Nanobody recognition of a winged helix-turn-helix regulator

The target, a winged helix-turn-helix transcriptional regulator from Ilumatobacter sp.: MSTAAVACDLRVPVLSRVGKALADPTRCSILVCLLEGPHYPSDLAAHLGLTKANVSNHLTCLRGCGLVSATAEGRRVRYELADARLAHALADLYGLAAEIDLPSLGEGAA

The starting nanobody: QVQLVETGGGLVQPGGSLKLSCAASGSISGIVLTGWYRQAPGKQRELVATMLRSGKTYSEDSVKGRFTISRDNAKNTVYLQMNSLKPEDTAVYYCNALQLGGTFSRYWGQGTQVTVSS

Here is the predicted structure of the unmutated complex.
Amino acid sequence: MSTAAVACDLRVPVLSRVGKALADPTRCSILVCLLEGPHYPSDLAAHLGLTKANVSNHLTCLRGCGLVSATAEGRRVRYELADARLAHALADLYGLAAEIDLPSLGEGAA
Amino acid sequence: QVQLVETGGGLVQPGGSLKLSCAASGSISGIVLTGWYRQAPGKQRELVATMLRSGKTYSEDSVKGRFTISRDNAKNTVYLQMNSLKPEDTAVYYCNALQLGGTFSRYWGQGTQVTVSS
């Protein structure tokens, strides 16, 4: 088995696409809201203090990246996380990011 | 501040069934995900099945169709129904919960042994 070719041949565009989705603070806020349960776009807009158009644009991006799914409920669309594993991924990324911030902010003695 | 207690493990013959239970207690508000992991001797702990607070589930391909995660919200308990058990399913099964507050917190149970042997 070629270790270098296999290791270097990870499908990085798949990973990069997810990273681009997460680079926006608004999309991260939407994903956190969806951890607590499904939401309609109007609920997200009201909770986040955004326009429905802005939320809808972000949901389109998240759906296109495979991070959220949409279910039609009559004239409304209900959004939720597409995969339960996303909650684990968000928690791990948050933990890593918070640990980086903690050393830069609070490593001093009290 | 969440305690998780697994029950229901044991010894079973191939093709048999077991139902694991995980009861959560303590400060359980904000739990957004529950699930089951397993660890066979000498191997890494691996995800078996997980459930979002919304009820959406994921199961590993190797157990799909044989294992079903479910819950009883009134009892704060999540279950793993394991059917058509195989020797390869032998492991310690751990309950896991993810809690969202100002940060994320993870909790693990002590584990329950499942042994599939003739």

The target site combines a helix end and loop (Leu35 to Pro38), a strand bearing Glu80 and Leu81, and a helical stretch from Ala84 to Tyr94. It mixes nonpolar surface with the polar side chains of Glu36, Glu80, Arg85, His88 and Asp92.

Numbering is sequential along each chain, and residues below belong to the nanobody unless assigned to the target. All structures and outcomes are computed estimates of how well the proteins fit together, untested by experiment. Each round is compared with the reference, the best design up to that point.

1. Val32Leu in CDR1 and Phe104Leu in CDR3 together make predicted binding much weaker. In the reference, Val32 rests against target Leu35 and Glu36, and Phe104 against target Leu35, Leu90, Ala91 and Tyr94. Leucine may cover this hydrophobic patch less well than a ring, but the variant has no reliable pose, and the two effects cannot be separated.

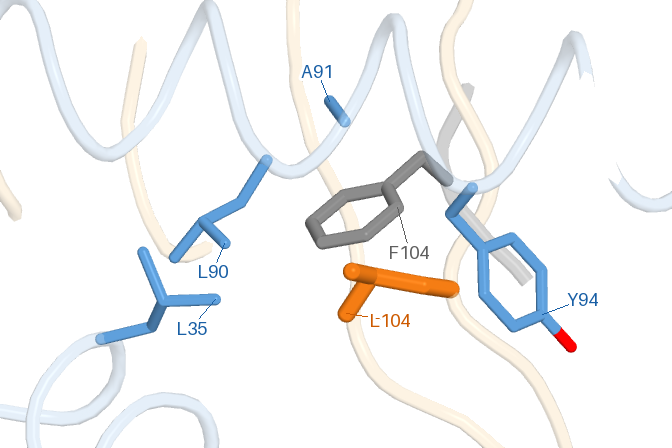
Phe104Leu beside target Leu35, Leu90, Ala91 and Tyr94, with the old side chain gray, the new one orange and target residues blue. The close-ups each come from a single predicted structure, whose polar contacts are dashed; the text counts only contacts that most of the models share.

2. Arg53Lys in CDR2 is favored by the calculation and enters the reference. Arginine simply lies against target Glu36, whereas lysine also forms a salt bridge with it, although Val32 loses its contact with that glutamate. Since the charge is unchanged, the benefit probably comes from how the shorter side chain places it.

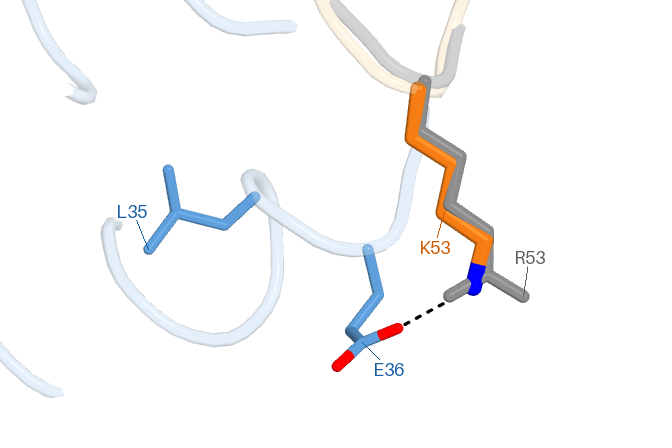
Arg53Lys beside target Leu35 and Glu36.

3. With Lys53Leu, computed binding goes down sharply, and lysine stays. Leucine cannot maintain the salt bridge to target Glu36, and no convincing complex emerges. A nonpolar side chain seems a poor partner for this carboxylate.

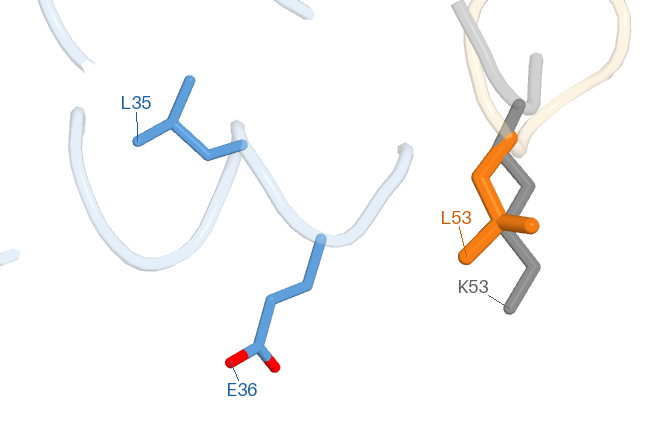
Lys53Leu with target Leu35 and Glu36.

4. The CDR2 pair Leu52Lys and Ser54Phe is strongly disfavored by the calculation. In the reference, Leu52 sits on target Leu81 and Ala84, and Ser54 meets target Pro38. The variant cannot be placed with confidence; a charge on nonpolar surface, a bulky ring against the loop, or both could be responsible.

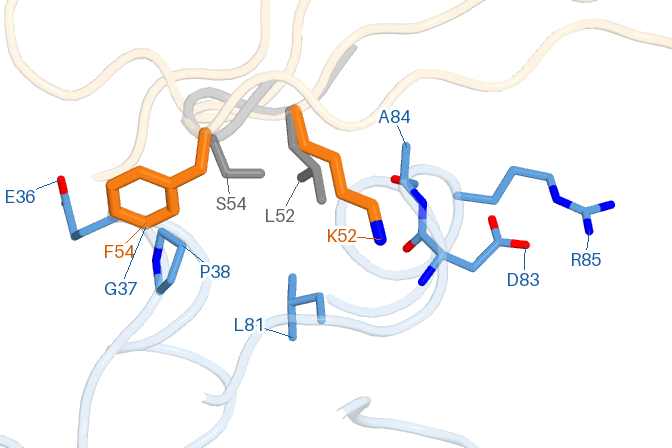
Leu52Lys and Ser54Phe laid onto the earlier design's pose, near target Pro38, Leu81 and Ala84.

5. Combining Leu52Ile and Lys56Trp in CDR2 is expected to reduce affinity greatly. Lys56 in the reference touches target Ala82 and forms a salt bridge with target Glu80. Tryptophan cannot supply that charge, and isoleucine branches closer to the backbone than leucine. Either might spoil the fit, but there is no dependable model to show how.

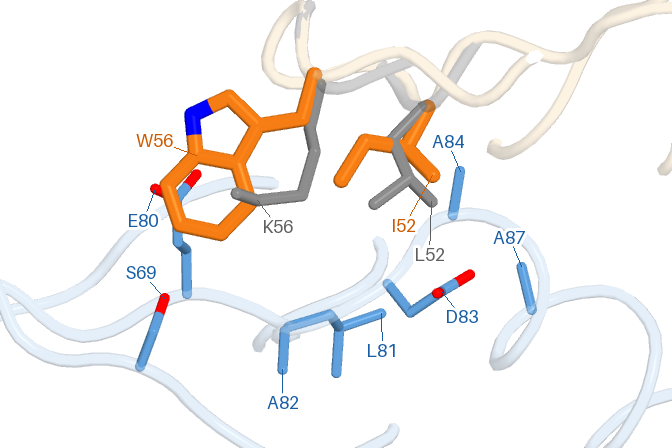
Lys56Trp and Leu52Ile laid onto the earlier design's pose, near target Glu80, Leu81, Ala82 and Ala84.

6. Predicted binding is stronger with Ser54Gly, which is carried forward. Serine lies against target Pro38, while glycine only grazes target Gly37 and Pro38, so added contact does not explain the gain. Glycine may ease crowding or let CDR2 adopt a more comfortable backbone shape.

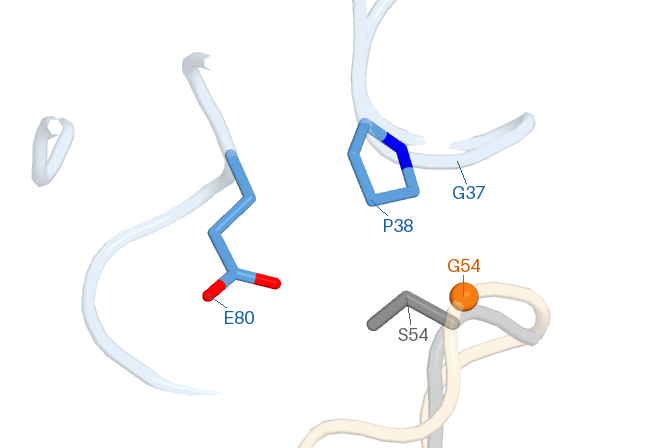
Ser54Gly beside target Gly37, Pro38 and Glu80.

7. Lys56Asn in CDR2 with Leu98Pro in CDR3 is computed to be highly unfavorable. In the reference, Lys56 runs along target residues Glu80 to Asp83, and Leu98 covers target Ala87 and Ala91. Asparagine cannot keep the salt bridge to target Glu80, and proline may distort CDR3, though the variant's placement is too uncertain to confirm either cause.

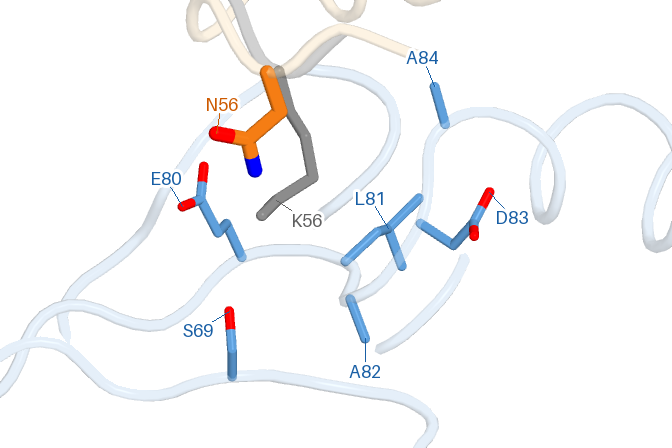
Lys56Asn laid onto the earlier design's pose, near target Glu80, Leu81, Ala82 and Asp83.

8. Tyr58Pro in CDR2 and Leu98Phe in CDR3 send computed binding steeply down. Tyr58 leans on target Arg85 and hydrogen-bonds to it, a bond that proline's side chain cannot make. Phenylalanine may also be too large for the place Leu98 occupies on the target helix. No trustworthy pose is available to distinguish these explanations.

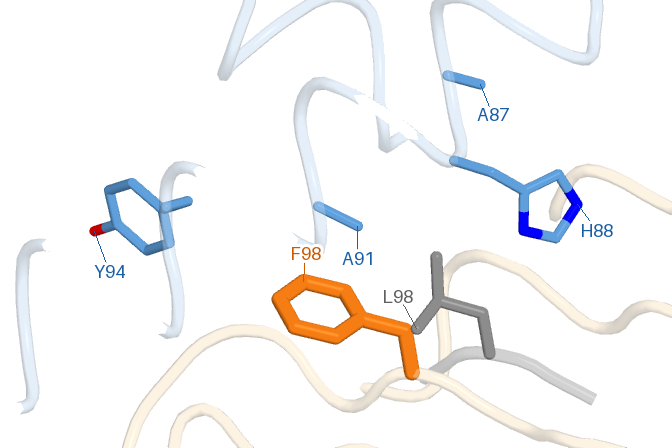
Leu98Phe with target Ala87, His88, Ala91 and Tyr94.

9. Phe104Tyr in CDR3 leaves predicted binding far weaker. The mutation adds only a hydroxyl to the ring that meets target Leu35, Leu90, Ala91 and Tyr94, yet the complex is no longer well defined. This largely hydrophobic patch probably lacks room or a partner for the polar group.

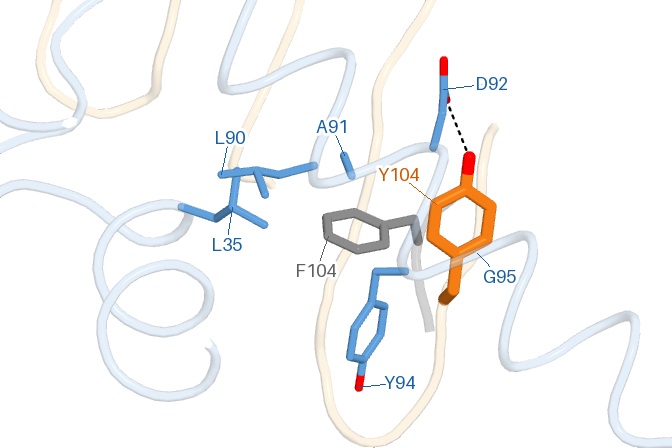
Phe104Tyr among target Leu35, Leu90, Ala91 and Tyr94.

10. Leu33Ala in CDR1 and Arg106Asp in CDR3 are together expected to enhance affinity, and both join the reference. Leu33 contacts target Ala84, Ala87 and His88, whereas alanine barely reaches target Ala87. Aspartate trades arginine's salt bridge to target Asp92 and bond to the target His88 backbone for a hydrogen bond to the histidine itself. Asn96 gains a hydrogen bond to this histidine and Leu98 a contact, while Tyr37 loses its bond to it and Phe104 leaves target Leu90. The rearrangement may explain the gain, but neither mutation can be credited alone.

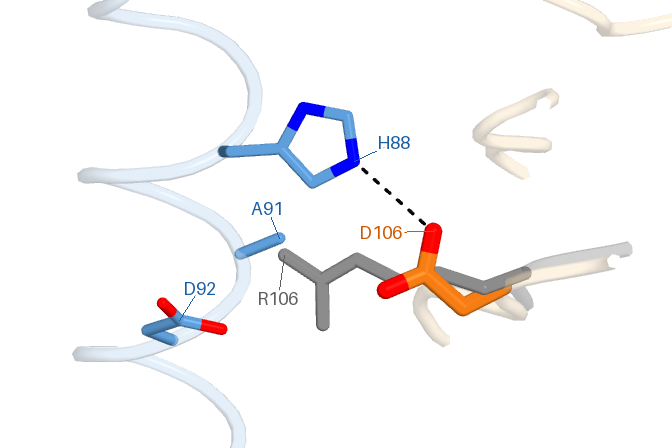
Arg106Asp beside target His88, Ala91 and Asp92.

11. The calculation disfavors Gly54Val with Tyr58Trp, both in CDR2. Valine reaches target His39, and tryptophan still lies against target Arg85 but without tyrosine's hydrogen bond. Lys53 loses its salt bridge, and Leu52 shifts from target Leu81 to target Leu35. These disturbances appear to outweigh a new bond between Thr50 and target His88.

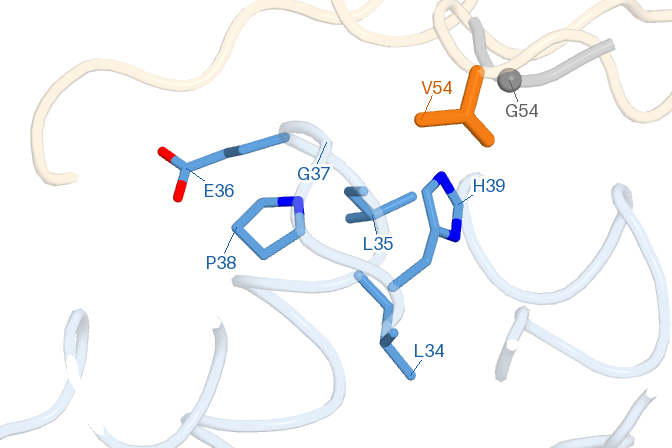
Gly54Val near target Glu36, Gly37, Pro38 and His39.

12. Computed binding goes down with Gly54His. Histidine sits more fully against target Gly37 and Pro38 than glycine does and hydrogen-bonds to target Glu80. However, Leu52 leaves target Leu81, and Thr50 replaces Asn96 in bonding to target His88. A side chain here may gain local contacts at the expense of the wider fit.

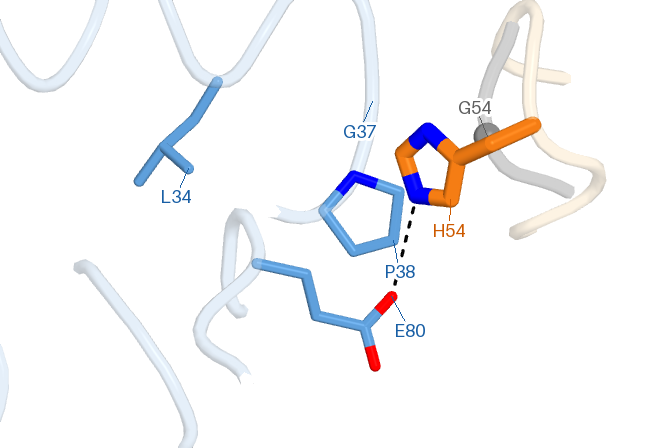
Gly54His near target Gly37, Pro38 and Glu80.

13. Asn96Tyr and Thr103Ser in CDR3 are computed to be unfavorable as a pair. Serine makes closer contact with target Tyr94, but tyrosine rests on target His88 without asparagine's hydrogen bond. That histidine also loses Asp106 and bonds to Tyr37 and Thr50 instead, while Tyr58 loses its bond to target Arg85. The reference's polar network seems the better arrangement.

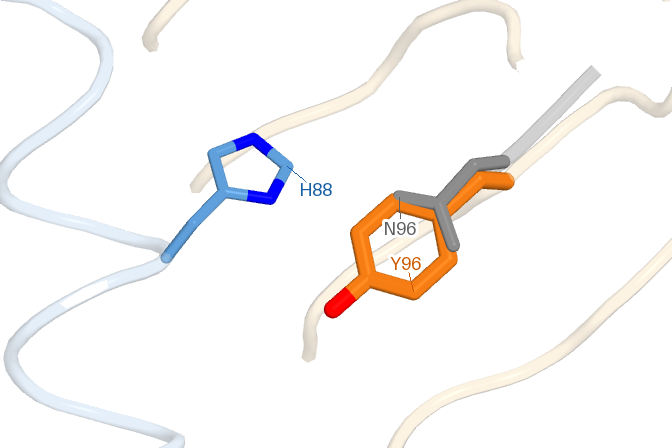
Asn96Tyr beside target His88.

14. Predicted binding is weaker with Lys53Arg in CDR2 and Leu98Val in CDR3. Arginine touches target Glu36 without a salt bridge, consistent with round 2. The shorter valine keeps contact with target His88 but loses target Ala87 and Ala91. Hydrogen bonds from Tyr58, Asn96 and Asp106 also disappear as others form, so several changes may contribute.

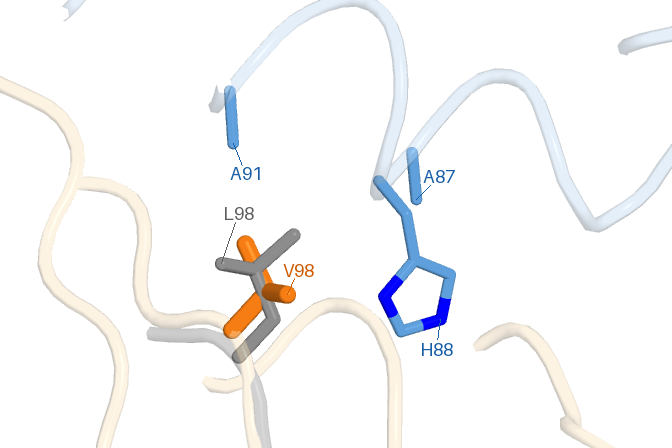
Leu98Val with target Ala87, His88 and Ala91.

15. Val32His in CDR1 with Asn96Gln in CDR3 is expected to reduce affinity severely. Histidine keeps valine's contact with target Leu35 and adds a hydrogen bond to target Glu36, but glutamine only brushes target His88, losing asparagine's bond. Phe104 also parts from target Leu35, and Tyr58 stops bonding to target Arg85, suggesting a broad disturbance.

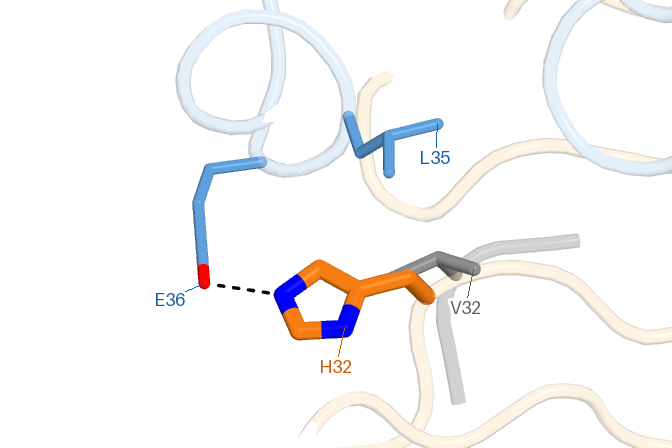
Val32His beside target Leu35 and Glu36.

16. Val32Leu alone is disfavored by the calculation. Leucine touches target Glu36 as well as target Leu35, but Asp106 now lies close to target Asp92. The larger side chain may shift the nanobody enough for these negative charges to repel each other.

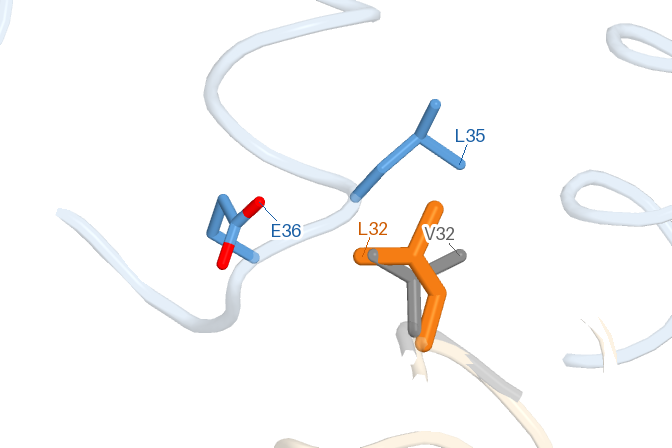
Val32Leu beside target Leu35 and Glu36.

The best design is the reference from round 10, carrying Leu33Ala, Arg53Lys, Ser54Gly and Arg106Asp. Its interface is modelled with confidence, and its predicted binding is much stronger than that of the starting nanobody.

Its sequence: QVQLVETGGGLVQPGGSLKLSCAASGSISGIVATGWYRQAPGKQRELVATMLKGGKTYSEDSVKGRFTISRDNAKNTVYLQMNSLKPEDTAVYYCNALQLGGTFSDYWGQGTQVTVSS

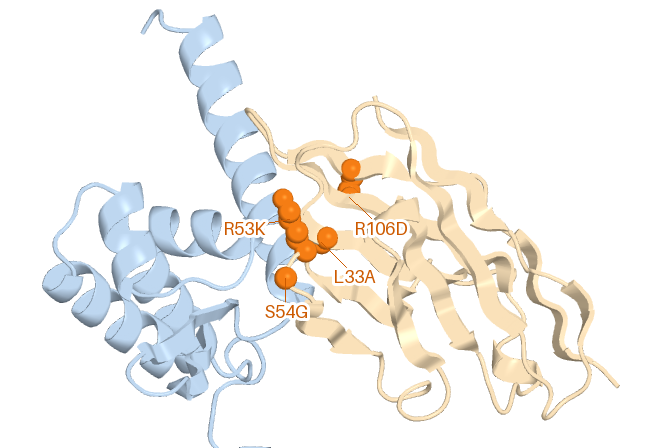
The whole final complex, with the target pale blue, the nanobody pale orange and side chains that differ from the start as orange spheres.

The predictions favor closely fitted nonpolar contacts: Phe104 on target Leu35, Ala91 and Tyr94, Leu98 along the target helix, Leu52 on target Leu81 and Ala84, and a compact Val32 on target Leu35. Around these, they favor Lys53 and Lys56 paired with target Glu36 and Glu80, Tyr58 bonded to target Arg85, and Asn96 and Asp106 bonded to target His88, with small residues at 33 and 54. Single mutations support the preferences at 32, 53, 54 and 104; the others rest on paired mutations and modelled contacts.

The predictions argue against a hydroxyl on the ring at 104, loss of the salt bridge at 53, and extra bulk at 32 or 54. On this surface, a new local contact is no advantage in the calculation if the rest of the interface is disturbed in making it.